User: A histidine near the end of a helix stands out in this site on ClpS, the ATP-dependent Clp protease adapter protein. How does my nanobody meet it?

Target sequence: MVMVVNTSSPSPGGAAVIEKQSERVRKRSPRYKVLLHNDPVNTMEYVVTTLQQVVPQLSEQDAMAVMLEAHNTGVGLVIVCDLEPAEFYCETLKAKGLTSTLEPES

Starting nanobody: QLQLVESGGGLVQAGGSLRLSCTASGSAFLMGWFRQGPGKEREFVASILVGGGITYYVDSVKGRFTISRDNAKNTLYLQMNSLKSEDTAVYYCAADIDDSFSGWSHWGKGTRVTVSS

Computed backbone of the complex, before any changes:
């Protein structure tokens, strides 16, 4: 089943182009979970601070919640985003000494 | 070495309440409760940062369970309301003695909670 979104402009004073809707799979990249795992090296404070530096859209409360989830359960969800930013966050967290992995959202 | 001693477990009817206590012999940075149901792996329930009182709960207990601490008595509490049969488990007190991100360093021996339907 294919849907093509056609954006052809109608000619001025001419016939209108009737768009036909179709069910086409979106071309967007799949979404990825950026995960944080607990580790025996870092402090809770360093983890919270680093999460906010790497992912500045996280509030302090969000970063604290992610850190506590990872500490308490072993793994915390940092953010869900497209692959390219997810790879950036994951690699940057690792470069700062944290343990991070990627996982498809679904 | 830090010692954690739980008490307050027992048999209770569904919809009932229990309050668990955990007395600590020394200081901790973070304290919490875990539980292990029959045939299940141990799972996190709730935690409290000792210094700031910040709490965290697993979704399945939010609104029903309240973690709290009496710093003068060095005692951690878990108030469990609206108990369900799924809450049947051995409940363990746990502590992390510093701000290490390494997980829980000290554990109690547990107190059994049975919720009858």
């Amino acid at each position: 089943m294919v849907m093509v979104v056609n954006t052809s402009s109608p000619s001025p004073g001419g016939a209108a182009v009737i768009e036909k809707q179709s069910e086409r799979v979106r071309k967007r990249s799949p979404r990825y979970k950026v995960l944080l795992h607990n580790d025996p090296v870092n402090t809770m404070e360093y983890v919270v601070t680093t999460l906010q530096q790497v992912v500045p859209q996280l509030s302090e409360q969000d970063a604290m919640a992610v850190m506590l989830e990872a500490h308490n359960t072993g793994v915390g969800l940092v953010i869900v985003c497209d692959l390219e930013p997810a790879e950036f966050y994951c690699e940057t967290l690792k470069a700062k000494g944290l343990t991070s992995t990627l996982e498809p959202e679904s | 070495q830090l010692q954690l001693v739980e008490s307050g477990g027992g048999l209770v009817q569904a919809g009932g309440s229990l309050r668990l206590s955990c007395t600590a012999s020394g200081s901790a940075f973070l304290m919490g409760w875990f539980r292990q149901g029959p045939g299940k792996e141990r799972e996190f329930v709730a935690s409290i940062l000792v210094g700031g009182g910040i709490t965290y709960y697993v979704d399945s207990v939010k609104g029903r369970f309240t973690i709290s601490r009496d710093n003068a008595k060095n005692t951690l509490y878990l108030q469990m309301n609206s108990l369900k049969s799924e809450d049947t488990a051995v409940y363990y007190c746990a502590a992390d003695i510093d701000d290490s991100f390494s997980g829980w360093s000290h554990w109690g021996k547990g107190t059994r909670v049975t919720v009858s339907s």

Expert: That is His71, numbering each chain sequentially rather than by an antibody scheme. Binder Leu30, Phe101 and Trp104 rest against it, and binder Asp96 hydrogen-bonds to it. Phe101 also reaches target Leu36, Val47, Met67 and Ala70, while the backbone of its loop pairs with target Asp39, Asn42 and Met44. All structures and binding changes here are computed predictions, unconfirmed by measurement.

User: What does L30K/W104F do to affinity for the target?

Expert: It sharply reduces predicted affinity, so the starting design stays. Binder Leu30 and Trp104 both lie against target His71, with Trp104 also covering Asn72, but the variant has no reliable bound pose. Adding a charge and shrinking a ring may both spoil that fit, though their effects cannot be separated.

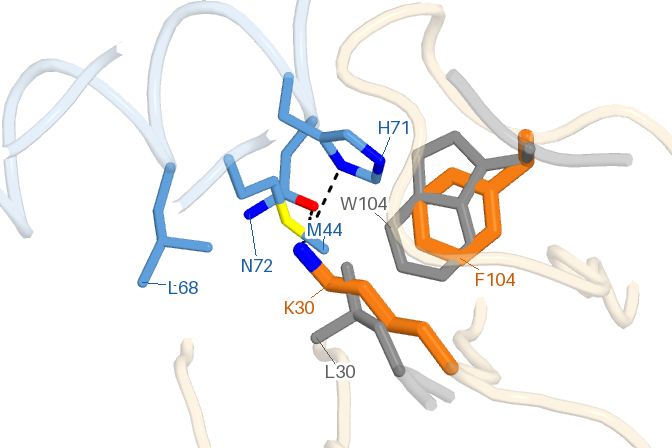
L30K/W104F beside target Met44, Leu68, His71 and Asn72, with old side chains gray, new ones orange and target residues blue. The close-ups each come from a single predicted structure, whose polar contacts are dashed; the text counts only contacts that most of the models share.

User: Is D99Q/F101L a stronger or weaker binder than the starting design?

Expert: Much weaker, by prediction. Originally, binder Asp99 leans on target Thr43 and Phe101 fills a largely hydrophobic pocket. Afterward, the nanobody cannot be placed with confidence. Leucine may fill that pocket poorly, but the glutamine could contribute too.

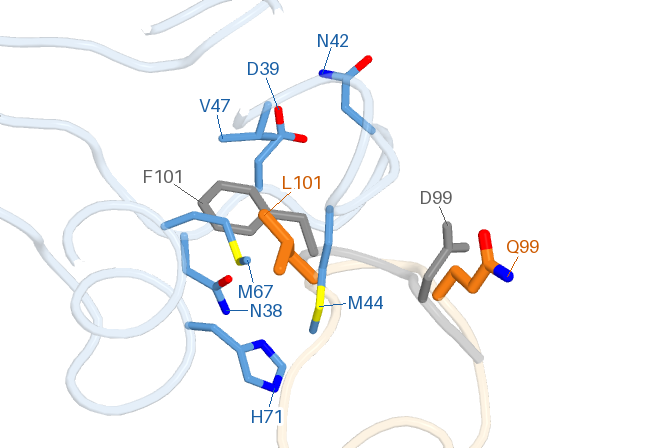
D99Q/F101L with target Asp39, Asn42, Met44, Val47, Met67 and His71.

User: Where does S102A/W104Y belong: stronger binder, weaker binder or no change?

Expert: Stronger binder, as modelled, and both substitutions carry forward. Binder Ala102 keeps serine's contacts with target Asp39 and Pro40 and adds a backbone hydrogen bond to Asn38. Tyr104 covers target His71 and Asn72 as tryptophan does, and also hydrogen-bonds to Asn72. Nearby, binder Asp99 gains packing against target Met44, and the backbone of binder Gly103 bonds to His71. The richer polar network plausibly helps, though neither substitution is isolated.

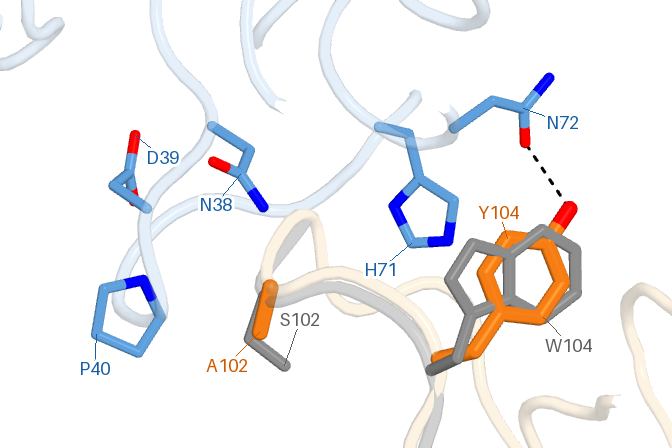
S102A/W104Y with target Asn38, Asp39, Pro40, His71 and Asn72.

User: How does S100L/F101K affect affinity?

Expert: It is predicted to fall far below that of the best design so far. Binder Ser100 only grazes the target, whereas Phe101 sits in the pocket, and no dependable pose remains once both change. Placing a charged lysine among target Leu36, Val47 and Met67 is the likelier problem.

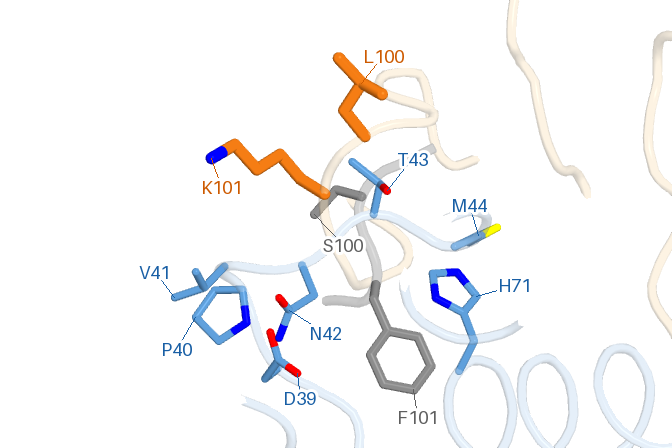
S100L/F101K laid onto the earlier design's pose, near target Asp39, Pro40, Asn42, Met44 and His71.

User: Is F29Y/S100A stronger or weaker than the best design so far?

Expert: Weaker in the predictions. Either ring at binder position 29 meets target Met44, and Ala100 brushes the surface much as serine does. Elsewhere, binder Leu30 gains contact with target Leu68, but Ala102 loses its backbone hydrogen bonds to target Asn38 and Asp39. That suggests a costly shift in the loop, which either substitution could cause.

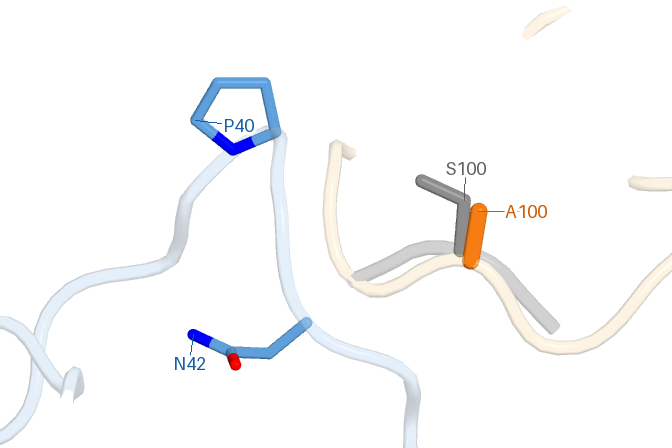
S100A beside target Pro40 and Asn42.

User: Sort A28T/D96T: stronger, weaker or no change.

Expert: Stronger, as computed, making it the best design so far. Binder position 28 has no lasting target contact as alanine or threonine. Asp96 hydrogen-bonds to target His71, whereas Thr96 hardly reaches it. These contacts do not explain the gain.

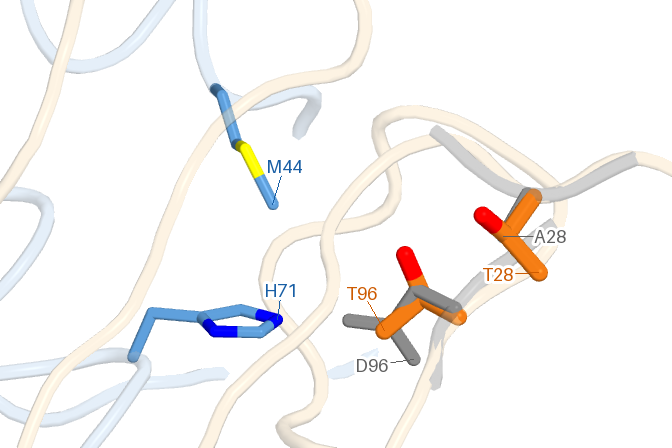
A28T/D96T with target Met44 and His71.

User: What happens to affinity with S100G/G103N?

Expert: Predicted affinity drops steeply. In the best design so far, binder Ser100 and Gly103 both hydrogen-bond to target His71 through their backbones. Gly100 merely skims it, and Asn103 bonds to target Asn38 instead. Binder Phe101 and Ala102 take over the bonding to His71 but lose backbone bonds to target Asp39 and Asn38, respectively. Glycine permits unusual backbone angles, so moving it may reshape the loop.

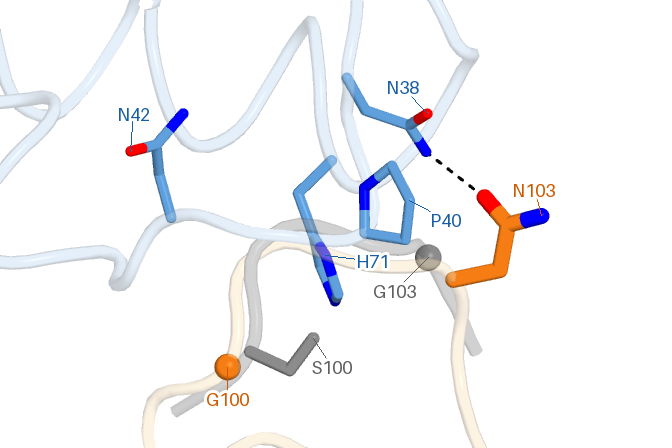
S100G/G103N among target Asn38, Pro40, Asn42 and His71.

User: Does F101I make a stronger or weaker binder?

Expert: A far weaker one is predicted. Binder Phe101 contacts target Leu36, His37, Asn38, Val47, Met67, Ala70 and His71, while the isoleucine variant finds no convincing pose. This substitution stands alone, so hydrophobicity is evidently not enough. The pocket probably needs the reach and flat face of the ring.

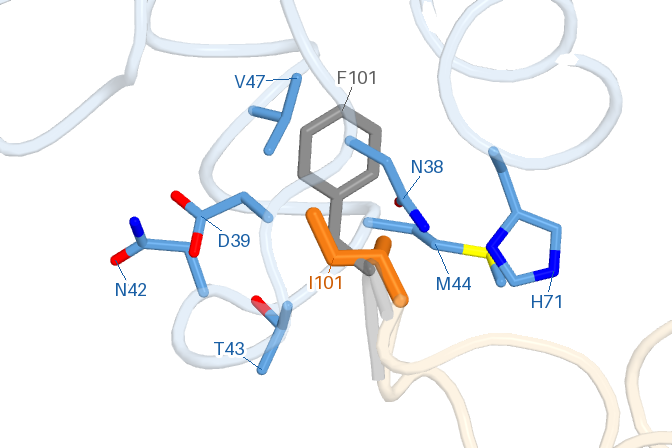
F101I with target Asn38, Asp39, Asn42, Met44, Val47 and His71.

User: Is G103E/Y104V best classed as stronger, weaker or unchanged?

Expert: Weaker by a wide predicted margin. Binder Glu103 lies against target Asn38 without glycine's backbone bond to His71. Val104 still meets His71 but gives up tyrosine's packing and hydrogen bond with target Asn72. Binder Phe101 also loses its backbone pairing with target Asp39, so both loop distortion and lost coverage may matter.

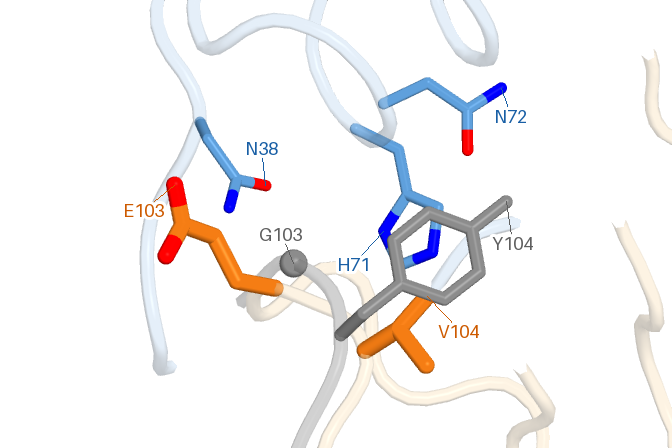
G103E/Y104V beside target Asn38, His71 and Asn72.

User: What does D99Y do to affinity?

Expert: It reduces the computed affinity. Binder Tyr99 retains the backbone hydrogen bond with target Met44 but loses aspartate's contact with Thr43. A target helix begins here, and a short acidic side chain may suit its partially positive end better than a bulky ring.

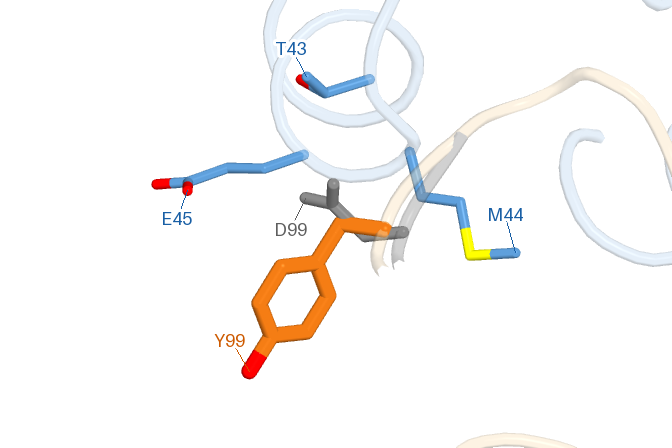
D99Y next to target Thr43, Met44 and Glu45.

User: Is Y56M/F101D stronger or weaker than the best design so far?

Expert: Much weaker, as modelled. Beforehand, binder Tyr56 rests on target Ala65 and Leu68, and Phe101 occupies the pocket. The variant has no trustworthy placement. A small, charged aspartate probably suits that pocket badly, in keeping with the other Phe101 replacements, although methionine's share is unknown.

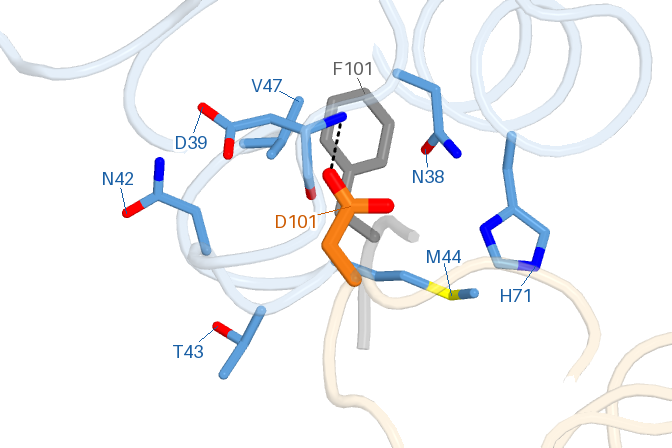
F101D with target Asn38, Asp39, Asn42, Met44, Val47 and His71.

User: Which bin takes Y56K/S100R: stronger, weaker or no change?

Expert: No real change is predicted, so neither substitution is kept. Binder position 56 trades target Ala65 and Leu68 for Glu69, a reasonable neighbor for lysine. Arg100 hydrogen-bonds to the backbone of target Val41, replacing serine's backbone bond to His71. Both positions may be tolerant, or their effects may cancel.

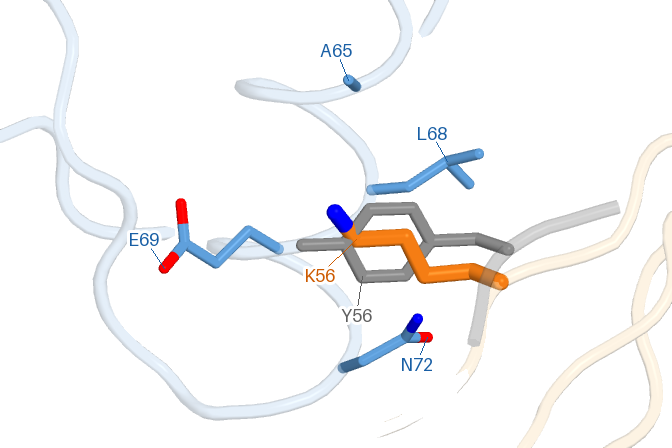
Y56K alongside target Ala65, Leu68, Glu69 and Asn72.

User: How does affinity respond to L30S?

Expert: Predicted affinity rises, and this becomes the best design so far. Binder Leu30 touches target Met44, Leu68 and His71, while Ser30 stays against His71 and hydrogen-bonds to it. Binder Leu49 also gains contact with Leu68. The small hydroxyl side chain seems to give the histidine a polar partner while another residue covers the hydrophobic patch.

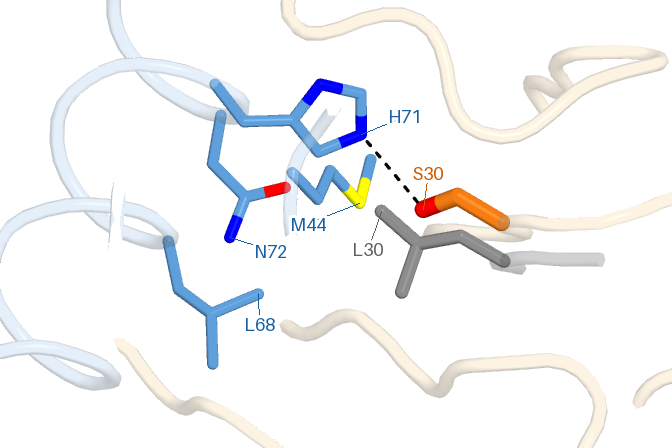
L30S with target Met44, Leu68, His71 and Asn72.

User: Does I54Y/Y56K bind more strongly or more weakly than that?

Expert: Neither; it is predicted to be about on par and is not carried forward. Binder position 54 meets target Met64 with either side chain. Lys56 keeps target Leu68 but loses tyrosine's contacts with Ala65 and Glu69. Binder Asp99 gains packing on target Met44 while coming near the like-charged Glu45. This part of the binder appears accommodating, though gains may offset losses.

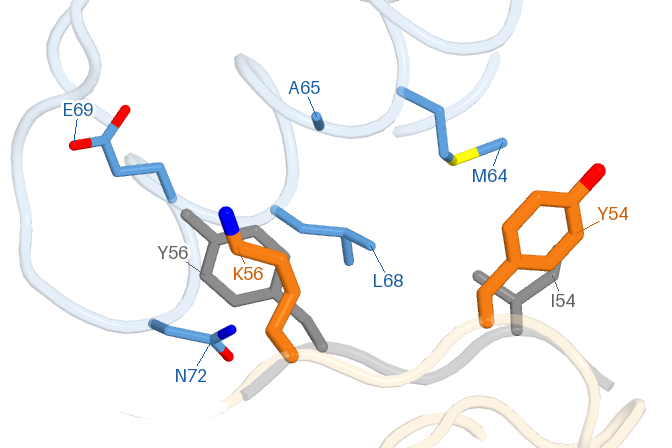
I54Y/Y56K along target Met64, Ala65, Leu68, Glu69 and Asn72.

User: Sort Y104Q as stronger, weaker or unchanged.

Expert: Far weaker, according to the prediction. Binder Tyr104 both covers and hydrogen-bonds to target His71 and Asn72, and with glutamine the bound arrangement becomes uncertain. Glutamine can also form hydrogen bonds, so the broad, rigid ring is probably what is missed.

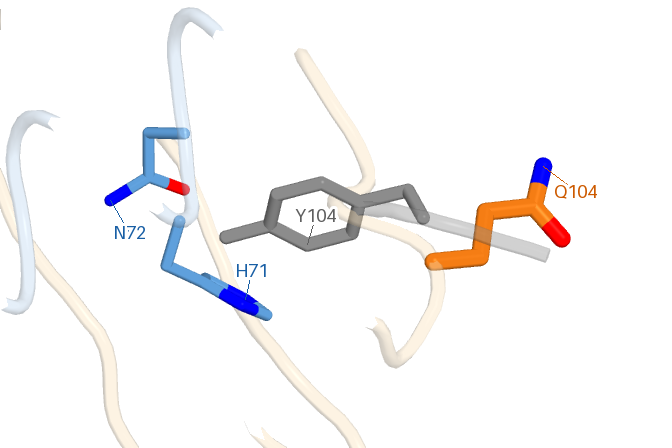
Y104Q beside target His71 and Asn72.

User: What is the effect of F29L/S47I on affinity?

Expert: A large reduction is expected. Binder Phe29 lies against target Met44 and Ser47 hydrogen-bonds to target Asn72, but the variant yields no credible complex. Isoleucine's side chain cannot make that bond and may crowd Asn72, while leucine may cover Met44 less well. Either could be responsible.

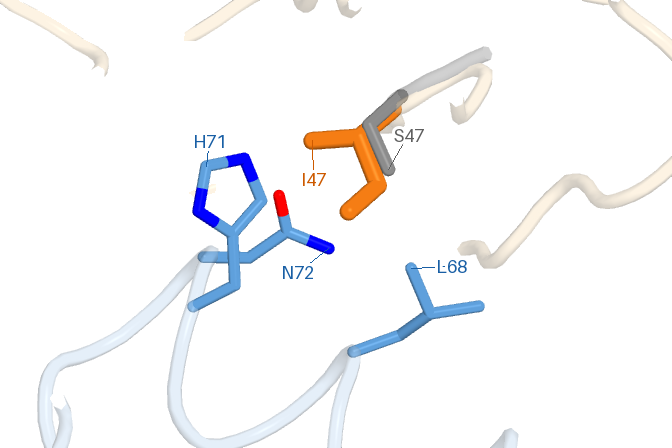
S47I laid onto the earlier design's pose, near target Leu68, His71 and Asn72.

User: Which design is best overall?

Expert: The one carrying A28T/L30S/D96T/S102A/W104Y. It is predicted to bind far better than the start, with a confidently modelled interface.

Final sequence: QLQLVESGGGLVQAGGSLRLSCTASGSTFSMGWFRQGPGKEREFVASILVGGGITYYVDSVKGRFTISRDNAKNTLYLQMNSLKSEDTAVYYCAATIDDSFAGYSHWGKGTRVTVSS

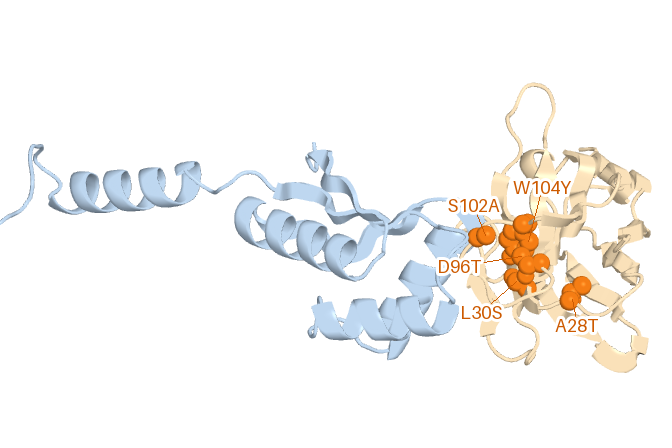
The whole final complex, with the target pale blue, the binder pale orange and side chains that differ from the start as orange spheres.

User: What does this target want from a binder?

Expert: The predictions favor aromatic anchors: binder Phe101 in the pocket lined by target Leu36, Val47, Met67 and Ala70, and binder Tyr104 across target His71 and Asn72. They also favor small polar partners for that helix end, with binder Ser30 bonding to His71 and, on less direct evidence, Ser47 to Asn72.

The binder loop does best with Asp99, Ala102 and Gly103, its backbone paired with target Asp39, Asn42 and Met44. Binder Phe29 and Leu49 supply hydrophobic cover for Met44. Thr28 and Thr96 are favored as a pair for unclear reasons, and binder positions 54 and 56 appear to allow variety.

The predictions argue against aliphatic or charged residues at binder position 101, removing the ring at 104, a bulky ring at 99, and loop changes that disturb the backbone pairing with target Asp39.